Designing a minibinder against gamma-glutamylcyclotransferase

The target is a gamma-glutamylcyclotransferase from Cellvibrionales.

Target sequence: MMVHFSGGYVNAITYYAAYGSNLNKQQMHSRCPMAKPFGMAVLNGWQLVFRGVADIMPNPRAKVYLGIYSITPACEIALDYYESYPDLYVKKYIQIQLESSQVISMFYVMKPGFGFGKPSHKYLRTIREGYKNWKLPEQPMLESMQHARAHDSGDGYTSRYWNTDT

Starting binder sequence: MMKEDREFALKFLKRNFSKDDKRFEKLLKIAKKILEVWEEILKLESGKSSKKSEKKIEKLEKKLEKLPFEFNKARKKVKENRADQ

Predicted starting complex, target first:
Amino acid sequence: MMVHFSGGYVNAITYYAAYGSNLNKQQMHSRCPMAKPFGMAVLNGWQLVFRGVADIMPNPRAKVYLGIYSITPACEIALDYYESYPDLYVKKYIQIQLESSQVISMFYVMKPGFGFGKPSHKYLRTIREGYKNWKLPEQPMLESMQHARAHDSGDGYTSRYWNTDT
Amino acid sequence: MMKEDREFALKFLKRNFSKDDKRFEKLLKIAKKILEVWEEILKLESGKSSKKSEKKIEKLEKKLEKLPFEFNKARKKVKENRADQ
């Protein structure tokens, strides 16, 4: 991975890989109206986990389903705000195989230091709706929810947005 | 695309950050710079490729690499609009 975060300078296309609540197309359209769904993909060798909110971590026996968006610079500005970059999430760039092409996609992944923890009901419902939007198999997400319940350390992140009564 | 993106960026900032905070103008300036650098890279990529244009693109890419960090550092200092979202 390069030290700079410049994915998409060529032809002004940045690809963003969603694996959590931004899979929800209604939410993503509200947050980033210029973003466009590009295609579904699978990230092999990674596991979806919950640390109060969604994260991914290496696991050679697992996979994560993705919704890939093309995004603009203003979309990324907005996403950085919503993801509390770089305090909560940081960026990784990973090459992703789609049906007929490979693209380098930007991921938000959590900084080290957060334990596992169950997401709020509202957060999980938003993700499940996103899975339907992209026609993704739910099994990895359900396994990740069960994993979070079994391994809840109390050290997960508590989201002001998702845990607020609104 | 570029015009609509600029309009969205402005809307996003006004929605989430207080225009009454004196630091709002710095935040807006950084966001505009990000879009300007991106647009200049696009312009150079659509033109004739040369050693000069590729070097200029590299400088702009390095700047674009740093500007989001500057933006996010600045945004944490600006008063957020809580009730009016």

All structures and binding effects here are model predictions, so experiments might show something different.

What happens when the starting binder takes the swaps R15->Y/N16->M/W38->L/F71->I? R15 has no steady contact, while N16 rests on the target's Y81, W38 on its A12 and P73, and F71 on its I77. Predicted binding is far weaker. The model cannot place this mutant with confidence, so there are no new contacts to read. Shrinking two aromatic side chains may cost too much packing, but no single swap can be blamed.

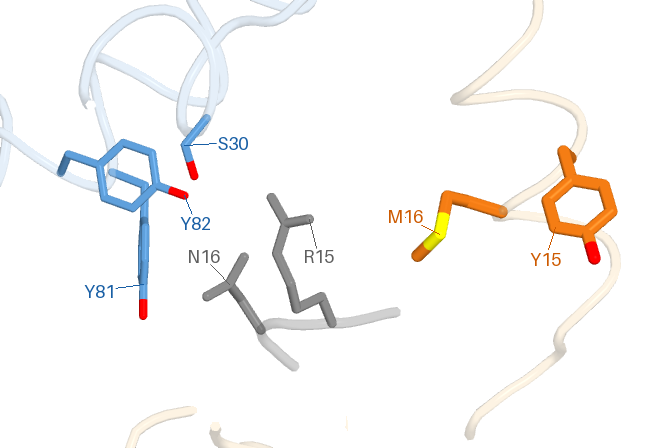
R15->Y/N16->M laid onto the earlier pose near target S30, Y81 and Y82, with old side chains in gray, new ones in orange and target residues in blue. Dashes in these pictures mark polar contacts in a single prediction; the text counts only contacts that most of the models share.

How does F12->Y/N16->R/R75->Q/K76->R fare? Binder F12 sits against target I77, A78, Y81 and Y82. N16 and R75 touch target Y81, R75 also hydrogen-bonds to the backbone of Y85, and K76 forms a salt bridge with target D87. This mutant ranks far worse. The pose shifts, and Y12 moves to target R31 and P33, hydrogen-bonding to the backbone of S30 and R31. R16 bonds to target Y82 and R76 keeps the salt bridge, but Q75 loses the backbone bond. The new polar contacts seem a poor trade for the original packing.

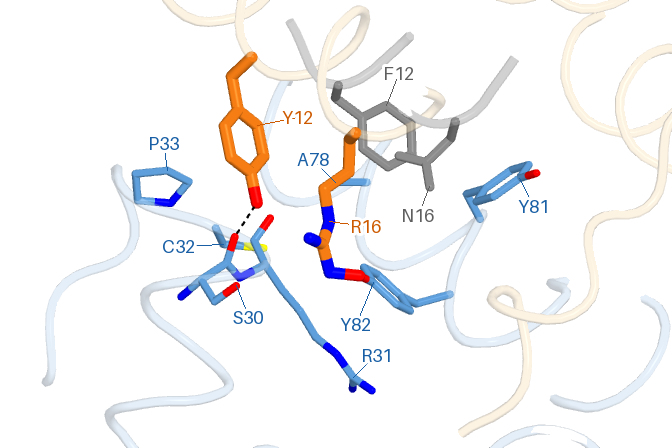
F12->Y/N16->R with target S30, R31, P33, A78, Y81 and Y82.

What about F12->Y/L35->M? Binder F12 touches the same four target residues, and L35 lies on target P73. The pair is predicted to diminish binding sharply. M35 keeps P73 and adds A74, while Y12 holds only A78 and Y81. A hydroxyl is costly to bury without a partner, which may explain the poorer fit, though methionine could also contribute.

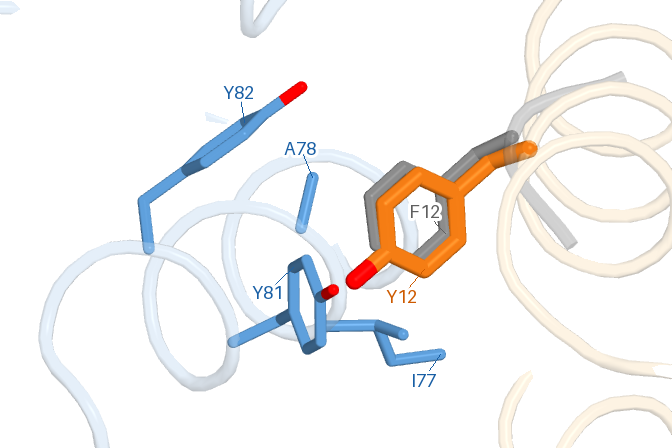
F12->Y with target I77, A78, Y81 and Y82.

What does D5->T/R15->D/N16->V/E45->L do? Binder D5 hydrogen-bonds to target T72 and the backbone of A74, R15 is free, and N16 touches target Y81. E45 lies on target V10 and bonds to the backbone of N11. The mutant is less likely to bind, by the model, and adopts a different pose. V16 packs against target Y81 and Y82 and L45 against F5, while T5 and D15 hold nothing steadily. Losing hydrogen bonds at two separate sites may be what lets the binder move.

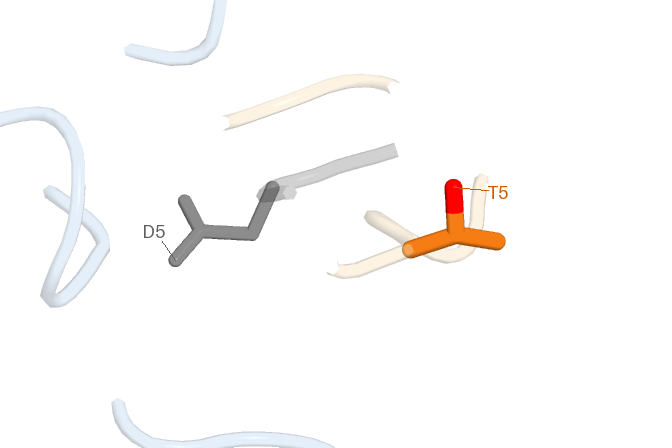
D5->T, with the old binder laid onto the new pose and no target residue close enough to draw.

Does shortening two acidic side chains, E4->D/E45->D, matter? Binder E4 touches target M34, and E45 meets V10 and N11. The change is predicted to be neutral. D4 and D45 keep M34 and V10 respectively, but the bond to N11 disappears, suggesting that this bond alone is worth little.

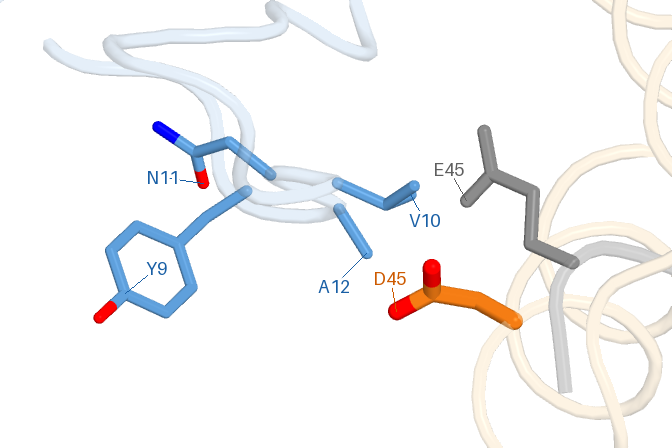
E45->D with target Y9, V10, N11 and A12.

How does the model judge F12->Y/F17->K? Both binder phenylalanines touch target Y81, and F12 also covers I77, A78 and Y82. The swaps are predicted to be strongly deleterious, and no reliable pose emerges. Both add polarity where the binder meets target Y81. F12->Y has now appeared in three mutants that rank far worse, which makes it a likely culprit, although it is never tested alone.

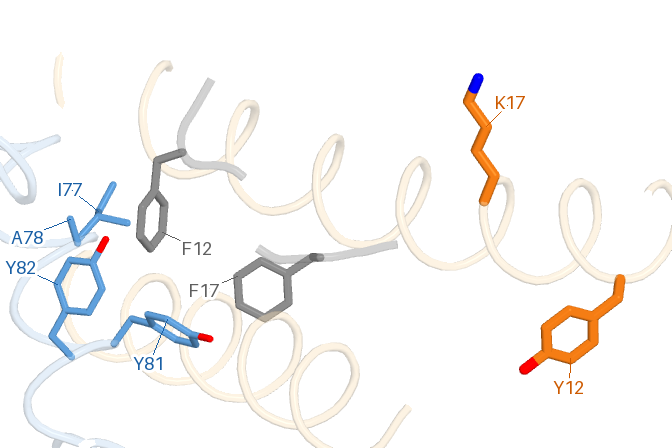
F12->Y/F17->K laid onto the earlier pose near target I77, A78, Y81 and Y82.

What comes of E61->N/P68->A, in the binder's third helix? E61 has no steady partner, and P68 only grazes target D80. Predicted binding is about the same. N61 brushes target V10 and A68 makes no lasting contact, so the interface changes little.

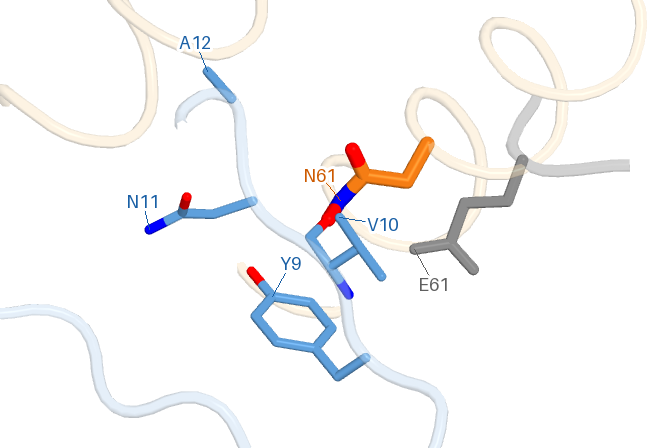
E61->N with target Y9, V10, N11 and A12.

And E65->K/P68->L, in the same helix? Binder E65 just reaches target F5, and P68 just reaches D80. This pair is predicted to boost binding and becomes the running best. K65 has no steady contact, while L68 lightly touches target P73, E76 and I77. As the pose shifts, binder D5 and F8 gain target M34, though D5 loses its backbone bond to A74 and L35 leaves P73. Removing proline is an incomplete explanation, since the mutant with alanine there ranks no better. Leucine's extra bulk may help, as may a positive charge near acidic target residues.

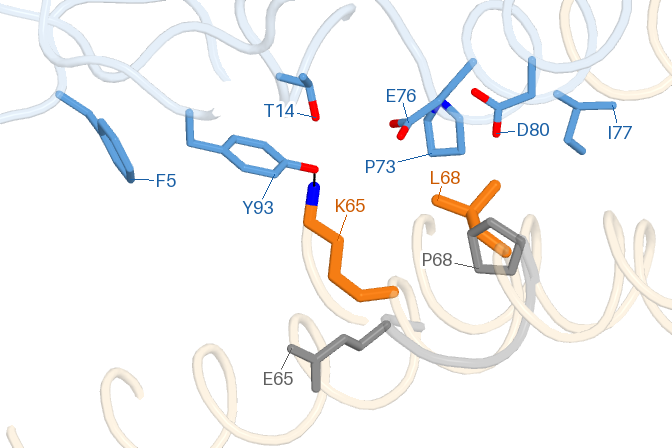
E65->K/P68->L with target F5, P73, E76, I77, D80 and Y93.

With those swaps carried forward, what does A9->V/N16->H/W38->H/L64->Y do? Binder A9 and L64 skim target A74 and P73 respectively, N16 rests on target Y81, and W38 on T72 and P73. The mutant ranks about level with the running best, which stays. In a shifted pose, V9 packs against target A74, H16 hydrogen-bonds to Y81 and Y82, H38 keeps P73, and Y64 lies on P73 and bonds to E76. The added contacts bring no predicted gain, perhaps because the polar groups must give up water to make them.

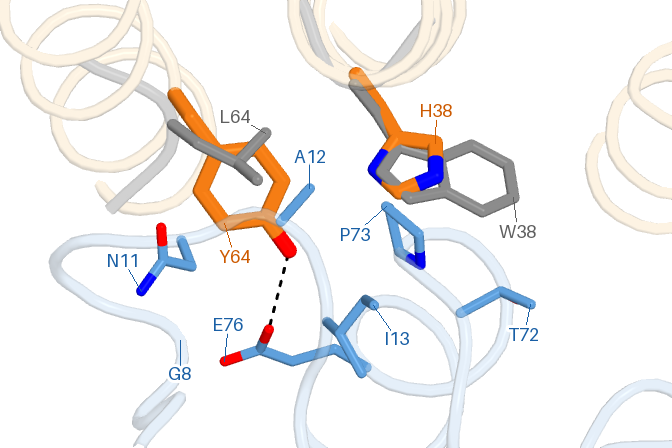
W38->H/L64->Y with target N11, A12, T72, P73 and E76.

What is the effect of D5->E/L68->V/F71->L/K76->R? Binder D5 touches target M34 and A74 and bonds to T72, L68 skims P73, E76 and I77, F71 lies on I77, and K76 pairs with D87. Together the swaps are predicted to be neutral. E5 bonds to target T72 and the backbone of A74, V68 touches E76, L71 keeps I77, and R76 keeps the salt bridge. Each swap preserves charge or hydrophobic character, which probably explains the tolerance.

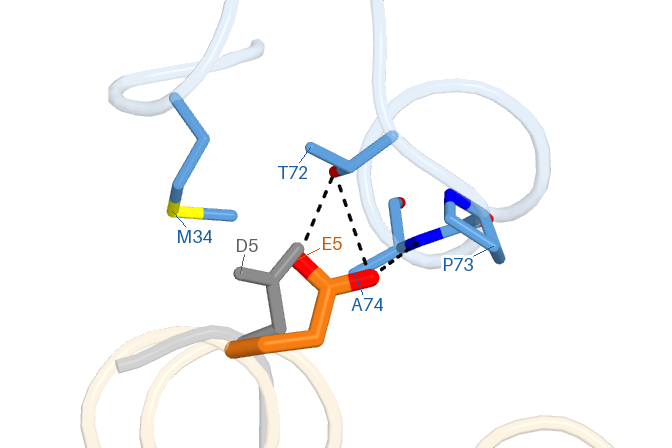
D5->E with target M34, T72, P73 and A74.

How does K65->E/N72->Q compare? Binder K65 has no steady partner, while N72 hydrogen-bonds to target D80 and packs against D80 and Y85. The mutant is much less likely to bind, by the model. E65 touches target M1, and Q72 keeps its packing but bonds to the backbone of I77 instead. Binder R75 also loses a bond to the backbone of target D80, and F8 leaves M34. The longer glutamine may crowd this site, or the restored negative charge may be unfavorable near the target's acids.

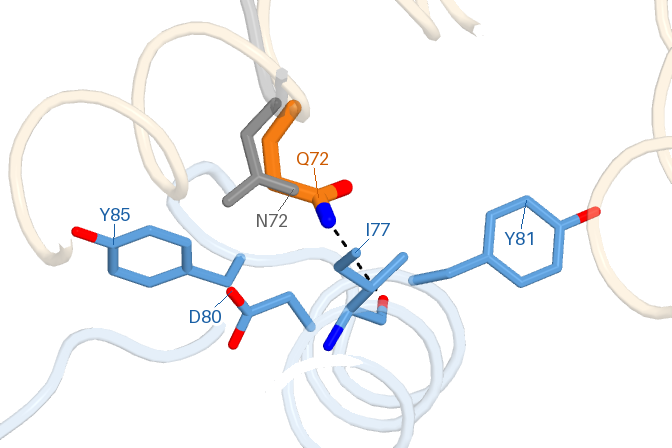
N72->Q with target I77, D80, Y81 and Y85.

What follows from F8->A/R75->E? Binder F8 covers target P33, M34, A74 and A78, and R75 lies on Y81 while bonding to the backbone of D80 and Y85. Predicted binding is far weaker, with no dependable pose. Alanine removes a broad hydrophobic contact, and glutamate cannot donate hydrogen bonds to backbone carbonyls as arginine can. Either loss could be enough.

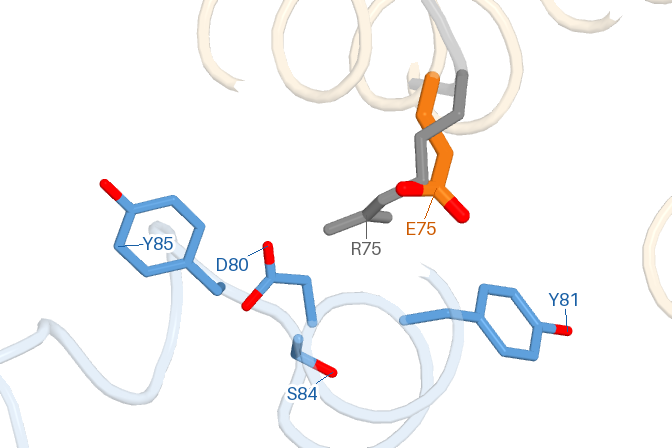
R75->E laid onto the earlier pose near target D80, Y81, S84 and Y85.

Where does L42->F/E45->Q/F71->L/E80->I land? Binder L42 now has no steady contact, E45 grazes target Y9, F71 touches I77, and E80 packs against and hydrogen-bonds to Y81. It ranks worse than the running best. The pose shifts, with F42 reaching target A12, Q45 bonding to the backbone of N11 and A12, and L71 keeping I77. However, I80 loses target Y81, and binder D5 and F8 leave M34. Since F71->L also appears in a neutral mutant, these lost contacts are the likelier cause.

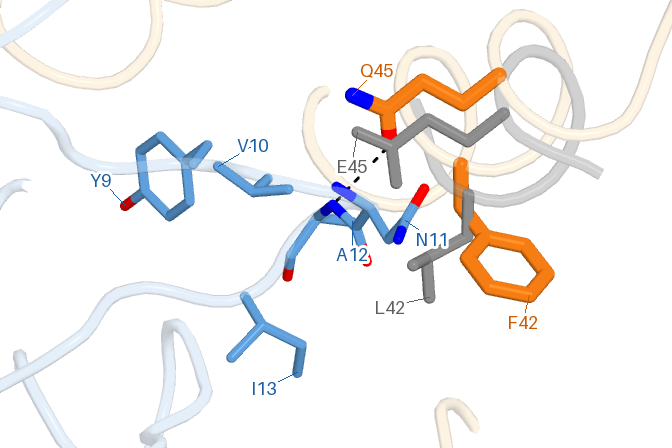
E45->Q/L42->F with target Y9, V10, N11, A12 and I13.

What happens with K29->S/E45->M/E61->Q/N72->S? Binder K29 and E61 have no steady contacts, E45 grazes target Y9, and N72 bonds to D80 and touches Y85. The set is predicted to be beneficial and becomes the running best. M45 packs against target A12 and I13, Q61 bonds to the backbone of A12, S72 keeps Y85, and S29 stays free. The pose shifts, bringing binder I57 onto target A12, K65 onto Y93 and F69 onto Y85. Flexible, hydrophobic methionine plausibly suits A12 and I13, and a small serine may let the third helix settle despite the lost bonds to target D80. No swap can take the credit alone.

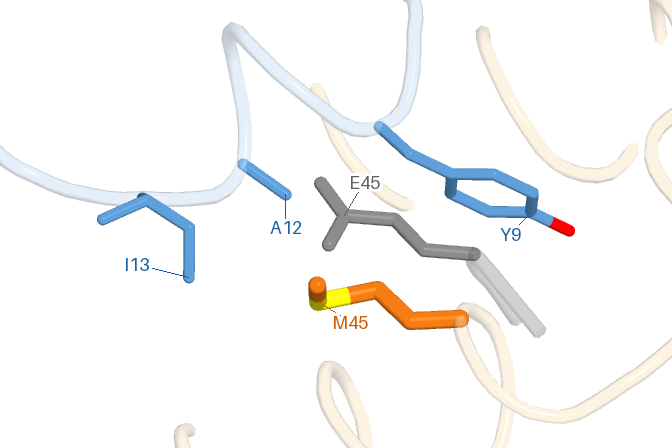
E45->M with target Y9, A12 and I13.

Building on that design, what does A31->D/M45->N/F71->E/K76->R do? Binder A31 skims target I77 and F71 packs against it, M45 covers A12 and I13, and K76 pairs with D87. The swaps are predicted to diminish binding greatly, and the model finds no convincing pose. Putting two acids beside the nonpolar target I77 is a likely cause, along with losing methionine's packing. K76->R is less suspect, having been tolerated in an earlier mutant.

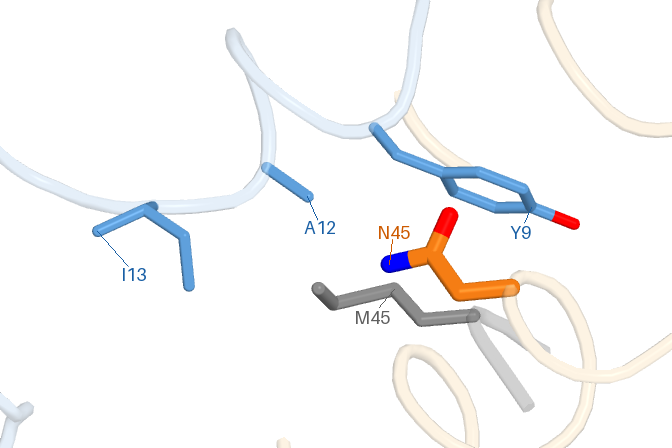
M45->N laid onto the earlier pose near target Y9, A12 and I13.

What about M1->G/L28->K/E40->K/E54->Q? Of these binder residues, only E54 steadily touches the target, at G8. Predicted binding is essentially unchanged. Q54 brushes target V10, and the other three remain out of contact, which probably explains the tolerance. Binder I57 leaves target A12 and Q61 trades its bond there for packing, so neither original contact looks essential.

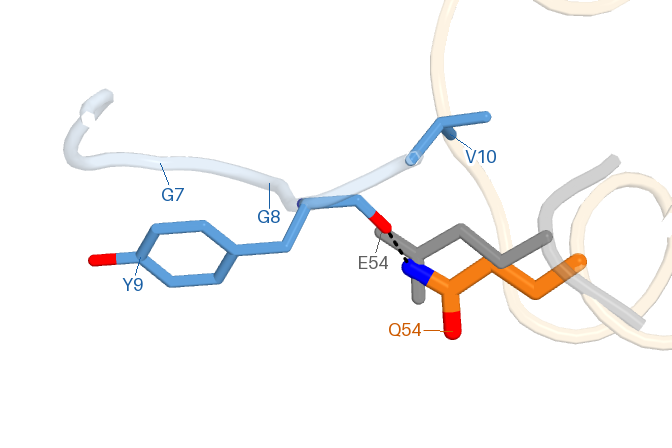
E54->Q with target G7, G8, Y9 and V10.

How does F8->L/N16->S fare? Binder F8 spans target P33, M34, A74 and A78, and N16 rests on Y81. This mutant ranks far worse. L8 keeps P33 and M34 but misses A74 and A78, and S16 hardly reaches Y81. Farther away, binder I57 and Q61 lose target A12 and L64 loses P73. Leucine seems too small to span the patch, consistent with the mutant carrying F8->A, though both include a second swap.

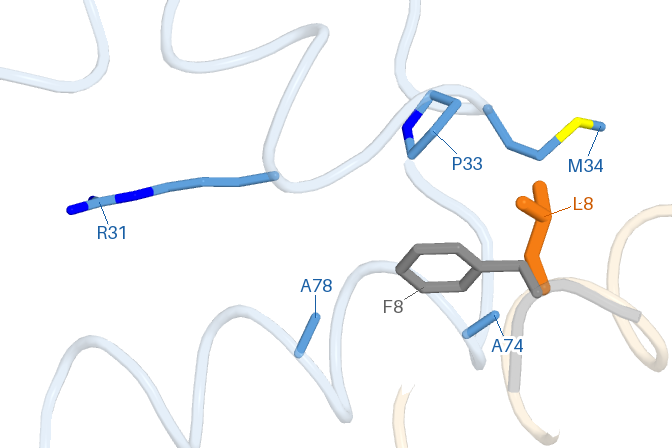
F8->L with target R31, P33, M34, A74 and A78.

The overall best design carries K29->S/E45->M/E61->Q/E65->K/P68->L/N72->S. It ranks far better than the start, and the model is confident in its interface.

Final binder sequence: MMKEDREFALKFLKRNFSKDDKRFEKLLSIAKKILEVWEEILKLMSGKSSKKSEKKIEKLQKKLKKLLFEFSKARKKVKENRADQ

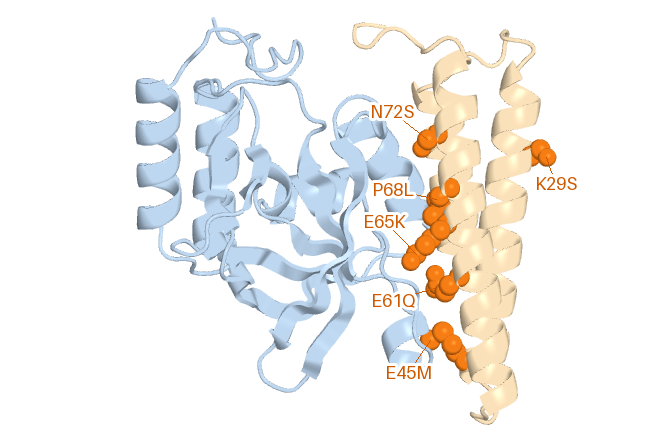
The final complex, with the target in pale blue, the binder in pale orange and the side chains that differ from the start as orange spheres.

What does this target want from a binder? The predictions favor a hydrophobic center, with binder F8 spanning target P33, M34, A74 and A78, and F12 covering I77, A78, Y81 and Y82. Binder F17 adds a ring beside target Y81, while I34 and a nonpolar residue at 71, phenylalanine or leucine, cover I77. Around this center they favor an acid at binder position 5 near target T72, R75 bonding to the backbone of Y85, lysine or arginine at 76 facing D87, and E80 bonding to Y81. The improved designs add binder K65 and L68, then M45 against target A12 and I13, Q61 at the A12 backbone and a small S72 beside Y85, although these gains come only in combination.

The predictions disfavor mutants that shrink binder position 8, add a hydroxyl at 12, put charges at 17, 31 or 71, replace R75 or E80, or pair an acid at 65 with glutamine at 72. Extra hydrogen bonds do not reliably improve predicted binding, and they seem a poor exchange for the central packing.